An exposed β-strand offers a binder a row of backbone hydrogen bonds, but the binder must hold a matching strand in register while accommodating the side chains around it. On this target, a copper-binding protein from Rheinheimera, many of those side chains were polar or charged, with small hydrophobic patches among them. Every structure and binding outcome described here came from computation, and nothing was measured.

The target sequence was: MSKTLGLMLLLSCSSANAMPHDAVNHAAHSAVAQTANAAQQKTTELTKATVRKIDLAQGKITLKHEAIKNIGMPPMTMVFKVADPAMLQGIALDDEVLFAAEKQDRKLLITVLEKQQKP

The starting nanobody, numbered sequentially along its chain, was: QVQLQESGGGLVQPGGSLRLSCAASGSLSRFINMGWYRQTPGNQRELVATIFNGRGPYYADSLKGRFTISRENAENTVYLQMNSLKPEDTAIYYCKYMRLPNGKEYETYWGQGTQVTVSS

Its CDR3 ran alongside the target, pairing the backbones of binder Lys104, Tyr106 and Thr108 with target Leu46, Thr44 and Lys42, respectively. CDR2 covered a patch around target Ala83, and the framework added polar contacts. A script made each mutant from the best design so far, called the incumbent, and the two were then compared.

The first mutant changed Glu105 to Asp and Thr108 to Gly in CDR3. Glu105 had rested on target Thr43 and the like-charged Glu45, while Thr108 paired with target Lys42. Predicted binding was greatly reduced, and the nanobody could not be placed reliably. Both replacements are poor strand formers, which may have loosened the pairing.

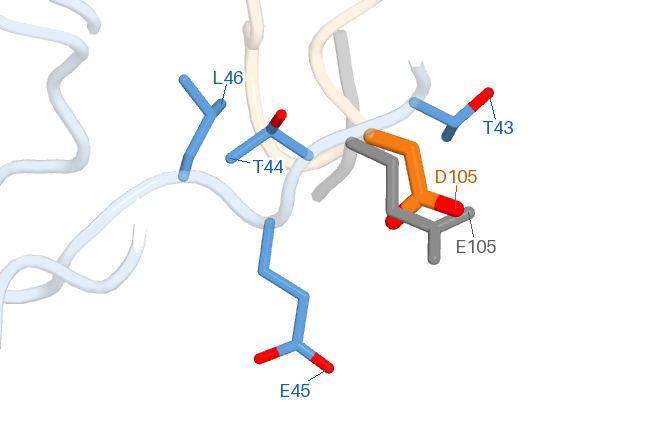
Glu105 to Asp is overlaid on the incumbent's pose, with the old side chain gray, the new one orange, and target Thr43, Thr44, Glu45 and Leu46 blue. In every panel, a dashed line is a polar contact in that particular model; the text counts only contacts that most of the models share.

Tyr106 to Leu was combined with Thr108 to Tyr. Both original residues had made backbone hydrogen bonds, and Tyr106 also lay against target Thr44, Leu46 and Ala100. The pair was computed to be unfavorable. No dependable pose emerged, so lost aromatic surface at 106 could not be distinguished from added bulk at 108.

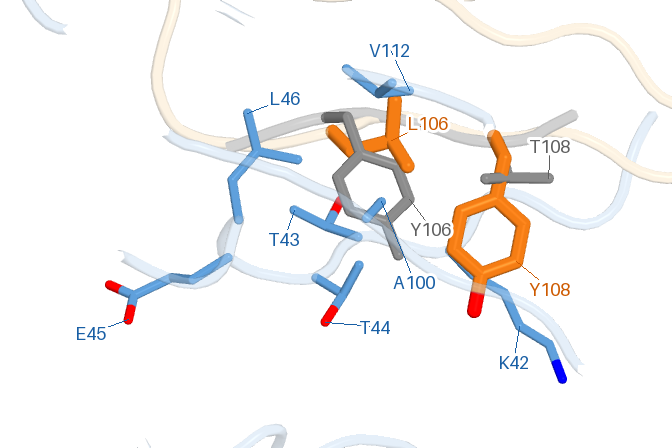
Tyr106 to Leu and Thr108 to Tyr are shown with target Lys42 through Leu46, Ala100 and Val112.

At the base of CDR3, Lys96 to Ser replaced the salt-bridge partner of target Glu102. This was predicted to destabilize the complex severely. The binding geometry became uncertain, but serine is short and neutral, suggesting that this design relied on a positive charge near that carboxylate.

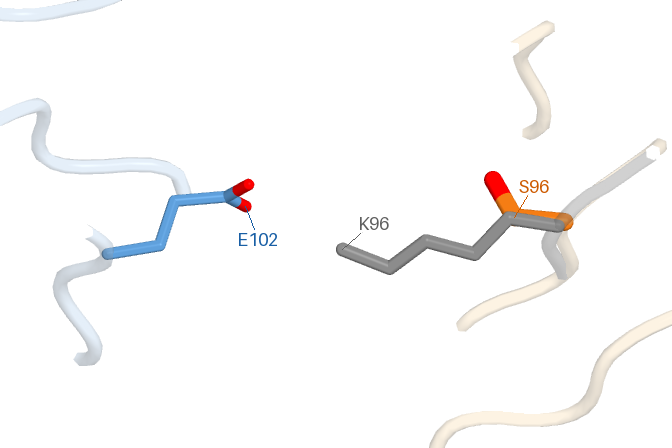
Lys96 to Ser is overlaid on the incumbent's pose beside target Glu102.

Next came Arg55 to Ser in CDR2, with Tyr106 to Arg. Arg55 had touched target Ala86, and Tyr106 had covered target Thr44, Leu46 and Ala100. The mutant was expected to be a much weaker binder and had no clear placement. A charge on that mostly nonpolar patch was a plausible cause, although neither change was isolated.

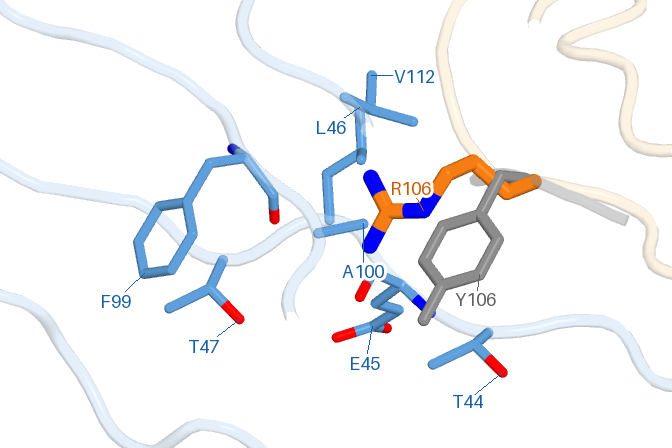
Tyr106 to Arg is overlaid on the incumbent's pose near target Thr44, Leu46, Ala100 and Val112.

Ile32 to Val shortened a CDR1 residue that touched target Val112, while Tyr109 to Ser replaced a CDR3 residue that lay against target Gln41 and hydrogen-bonded to it. Predicted binding was sharply reduced. New contacts could not be assigned, though both smaller side chains may have given up useful packing.

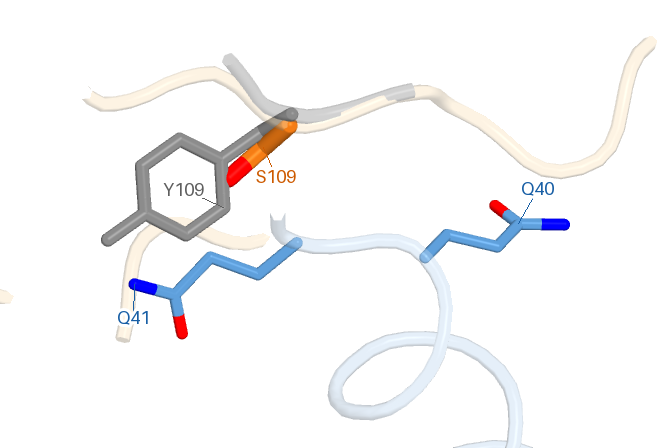
Tyr109 to Ser is overlaid on the incumbent's pose beside target Gln40 and Gln41.

Thr108 to Leu was tested alone, at the position whose backbone paired with target Lys42. It was computed to be highly unfavorable, leaving the pose unresolved. A side chain can matter even where the contact is through the backbone, and β-branched threonine may have helped keep this segment extended.

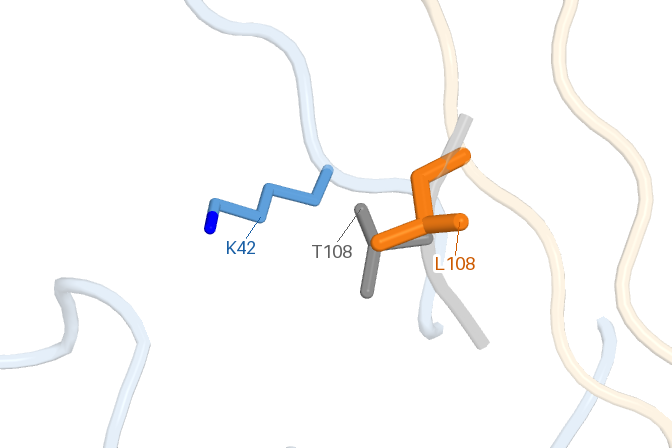
Thr108 to Leu is shown with target Lys42.

Another CDR3 mutant joined Met98 to Leu with Tyr109 to Lys. Met98 had only grazed target Thr111 and Val112, whereas Tyr109 engaged target Gln41. Together they were predicted to destabilize the complex greatly, and no trustworthy interface was obtained. Losing the ring or introducing a branch at 98 could each have contributed.

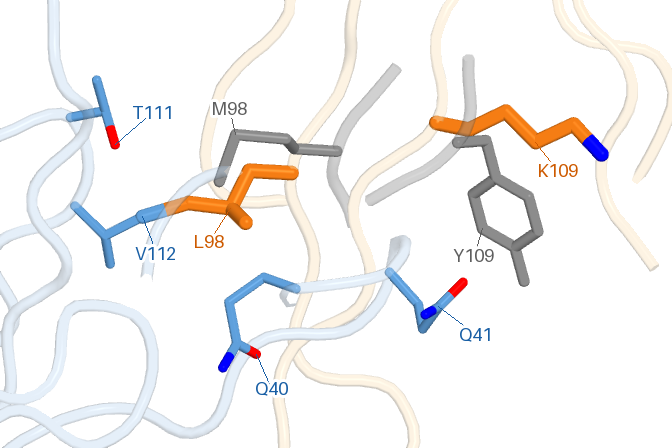
Met98 to Leu and Tyr109 to Lys are shown with target Gln40, Gln41, Thr111 and Val112.

Glu107 to Tyr altered a residue in the middle of the CDR3 strand, in marginal contact with target Gln41, Lys42 and Thr43. A far weaker binder was expected. Without a reliable pose the cause stayed open, though the ring may have been too large for this position.

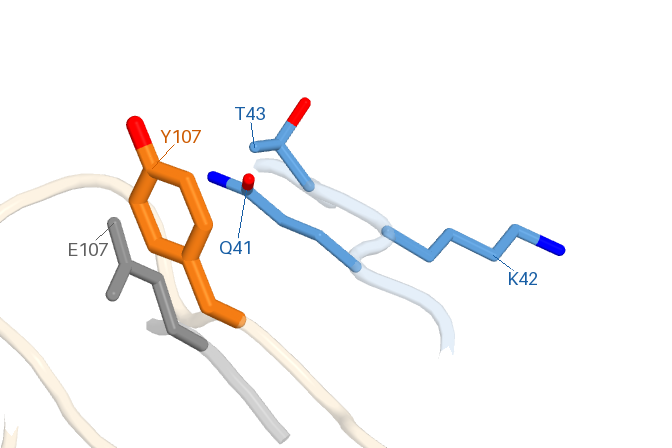
Glu107 to Tyr is shown with target Gln41, Lys42 and Thr43.

Tyr58 to Ala was paired with Glu105 to Asp. In CDR2, Tyr58 had lain against target Ala83 and Leu109, while Glu105 met target Thr43 and Glu45. Predicted binding was much reduced, with no settled orientation. Removing the ring probably cost packing, but Asp105 had also appeared in an earlier unfavorable pair.

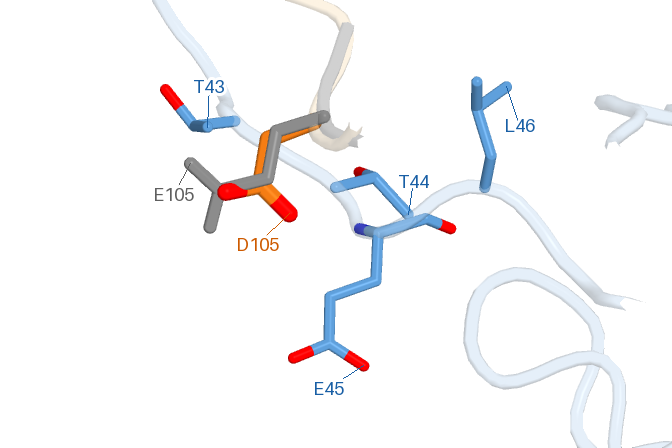
Glu105 to Asp is overlaid on the incumbent's pose alongside target Thr43 through Leu46.

Glu107 to Val revisited the glutamate that skimmed target Gln41, Lys42 and Thr43. The change was predicted to stabilize the complex, and this mutant replaced the starting design as the incumbent. Val107 settled against target Gln41 and Thr43, although binder Tyr109 lost its hydrogen bond to that glutamine. Tyrosine had also removed the charge, so the likelier advantage was valine's compact, β-branched shape, well suited to packing across paired strands.

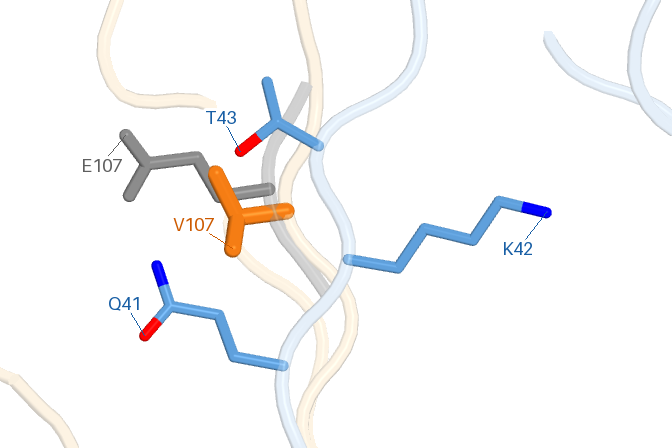
Glu107 to Val is shown with target Gln41, Lys42 and Thr43.

On that background, Thr108 to Asp changed the backbone partner of target Lys42. It was computed to be strongly unfavorable, and the pose was no longer well defined. As with leucine, the loss of threonine's strand preference may have mattered in this setting.

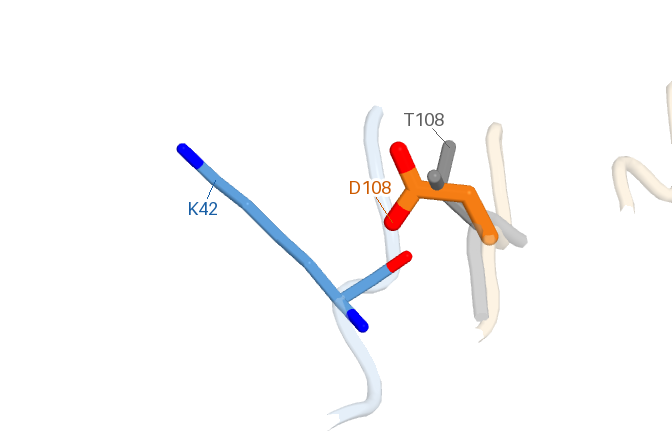
Thr108 to Asp is overlaid on the incumbent's pose beside target Lys42.

Arg55 to Gly and Glu105 to Ser followed. In the incumbent, Arg55 leaned on target Asp84 and Ala86, and Glu105 on target Thr43 and Glu45. Predicted binding was improved, and both changes were kept. Gly55 only brushed target Asp84, and Ser105 made light contact with target Thr43 through Leu46, so added packing did not explain the gain. Relief of repulsion from target Glu45, which aspartate would not have offered, was one possibility, and a freer CDR2 backbone was another.

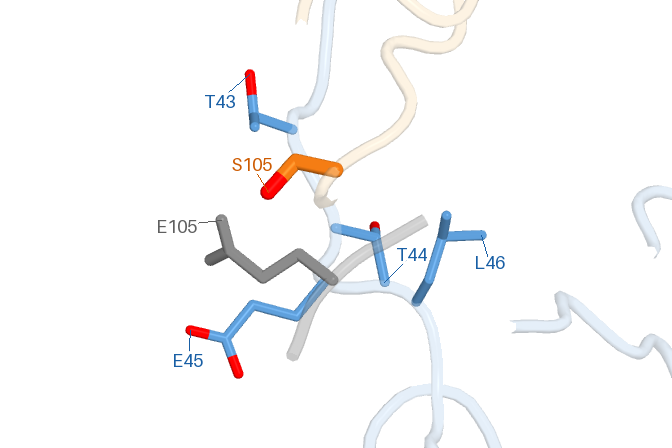
Glu105 to Ser is shown with target Thr43, Thr44, Glu45 and Leu46.

Met98 to Arg was then made together with Thr108 to Asp. Met98 had sat loosely by target Ala100, Thr111 and Val112, and Thr108 still paired with target Lys42. This mutant was expected to be a stronger binder and became the incumbent. Arg98 hydrogen-bonded to target Thr111, and Asp108 kept the backbone pairing. Meanwhile, binder Ile32 lost its packing against target Val112, and binder Lys96 its salt bridge to target Glu102. Arginine's new bond and nearby positive charge may have compensated. Asp108 had been unfavorable alone, but positions 55 and 105 had since changed too, so Arg98 could not be given sole credit.

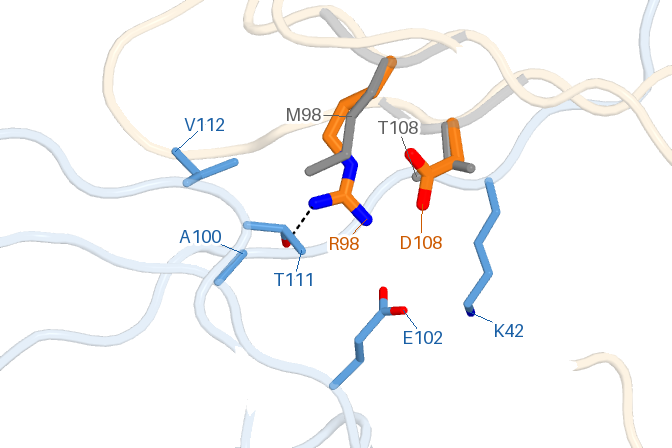
Met98 to Arg and Thr108 to Asp are shown with target Lys42, Ala100, Glu102, Thr111 and Val112.

Tyr106 to Leu and Val107 to Asn changed two strand neighbors, the first lying on target Thr44, Leu46 and Ala100, the second on target Gln41 and Thr43. They were predicted to destabilize the complex. Leu106 retained the backbone bond but traded target Ala100 for Val112, and Asn107 replaced packing with a hydrogen bond to target Thr43. Binder Tyr37 gained packing against target Glu102, while binder Leu100 lost it with target Glu114. The new contacts apparently did not repay the lost nonpolar coverage.

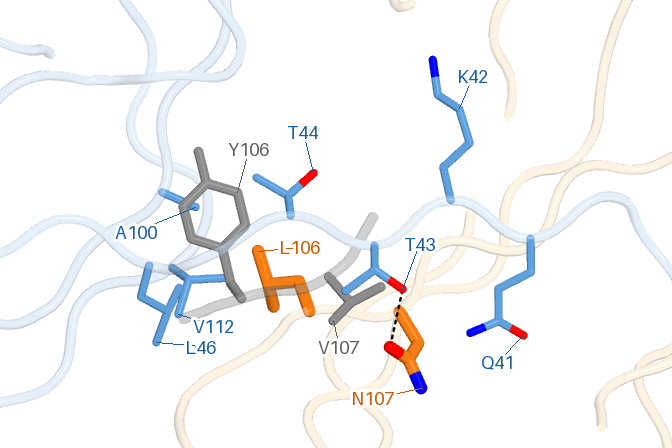
Tyr106 to Leu and Val107 to Asn are shown with target Gln41, Thr43, Thr44, Leu46, Ala100 and Val112.

Phe52 to Ala and Tyr109 to Thr replaced two rings. Phe52 in CDR2 had spanned target Ala83, Asp84, Met87 and Thr111, and Tyr109 had rested on target Ala39 and Gln41. Predicted binding was greatly reduced. Ala52 scarcely reached target Asp84, and Thr109 only skimmed target Gln40 and Gln41. Binder Gly56 gained a backbone hydrogen bond to target Asp84, but binder Asp61 lost its salt bridge with target Lys107. Lost aromatic packing at one or both sites was the likely cost.

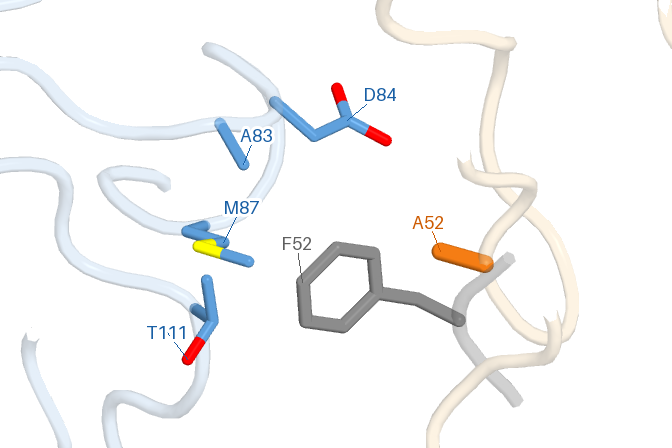
Phe52 to Ala is shown with target Ala83, Asp84, Met87 and Thr111.

Tyr58 to Leu came with Lys96 to Arg. Tyr58 had covered target Ala83 and Leu109, while Lys96 by now hardly reached target Glu102. The combination was computed to be very unfavorable. Leu58 kept only faint contact with the same patch, and Arg96 found no consistent partner. Binder Ile32 regained target Val112 and binder Arg98 formed a salt bridge with target Glu102, but these gains seemingly could not offset the missing ring, the larger residue at 96, or both.

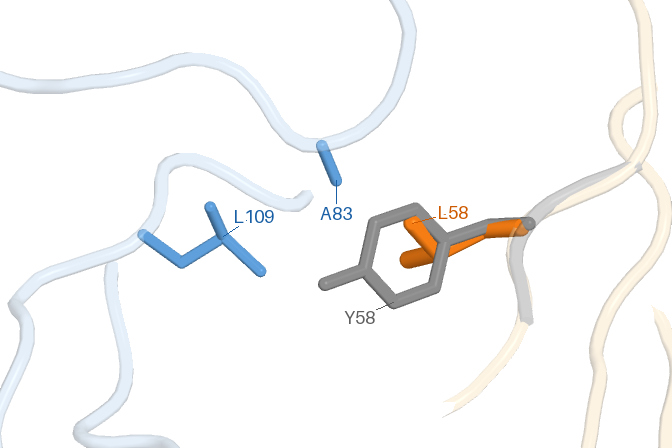
Tyr58 to Leu is shown near target Ala83 and Leu109, with the incumbent overlaid on the mutant's pose.

Ser105 to Phe was tried with Asp108 to Asn. Ser105 had lightly touched target Thr43 through Leu46, and Asp108 had paired with target Lys42. A weaker binder was expected, so the incumbent stayed. Phe105 lay against target Thr43 and Glu45, and Asn108 preserved the backbone bond, so the contacts did not explain the decline. A hydrophobic ring beside a carboxylate, or a lost negative charge near target Lys42, may have been responsible.

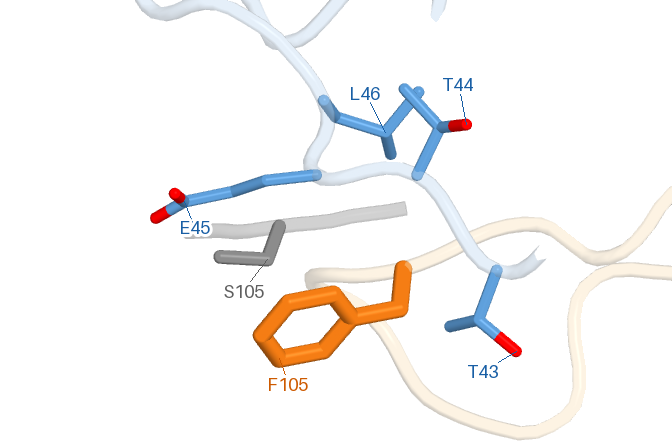
Ser105 to Phe is shown with target Thr43, Thr44, Glu45 and Leu46.

The best design overall carried Arg55 to Gly, Met98 to Arg, Glu105 to Ser, Glu107 to Val and Thr108 to Asp. Its predicted binding was greatly improved over the start, and its interface was modelled with confidence.

Its sequence was: QVQLQESGGGLVQPGGSLRLSCAASGSLSRFINMGWYRQTPGNQRELVATIFNGGGPYYADSLKGRFTISRENAENTVYLQMNSLKPEDTAIYYCKYRRLPNGKSYVDYWGQGTQVTVSS

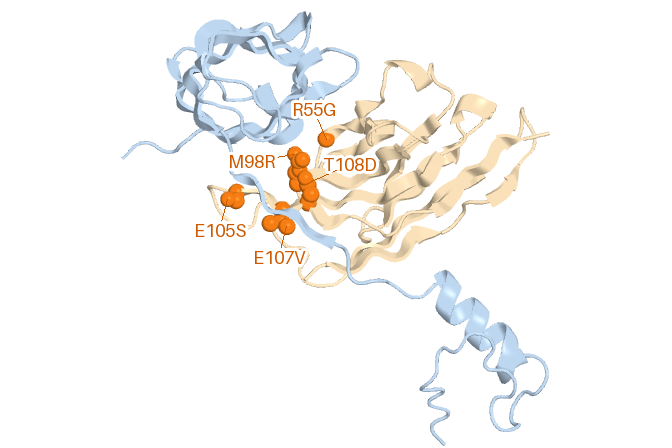
The whole final complex is shown with the target pale blue, the binder pale orange, and the side chains that differ from the start as orange spheres.

The predictions favored a binder that extended the target's strand pairing, with the backbones of binder Lys104, Tyr106, Asp108 and Trp110 meeting target Leu46, Thr44, Lys42 and Gln40. Along that strand they preferred a compact, β-branched hydrophobic residue at 107. Combined changes pointed, less directly, to a small neutral residue at 105 and to tyrosines at 106 and 109. They also supported aromatic rings at binder 52 and 58 over target Ala83, Met87 and Leu109, whereas the long side chain at binder 55 was dispensable.

Near target Glu102 and Thr111, the favored designs supplied a positive side chain, first Lys96 and later Arg98 as well, with framework Tyr37 and Asp61 adding polar links to target Glu102 and Lys107. Binder position 108 depended on context: threonine was preferred over leucine or aspartate as single changes, and aspartate was accepted only alongside Arg98, Gly55 and Ser105. The predictions argued against a bulky ring at 107, against removing the charge at 96 without a replacement, and against trimming the interface aromatics.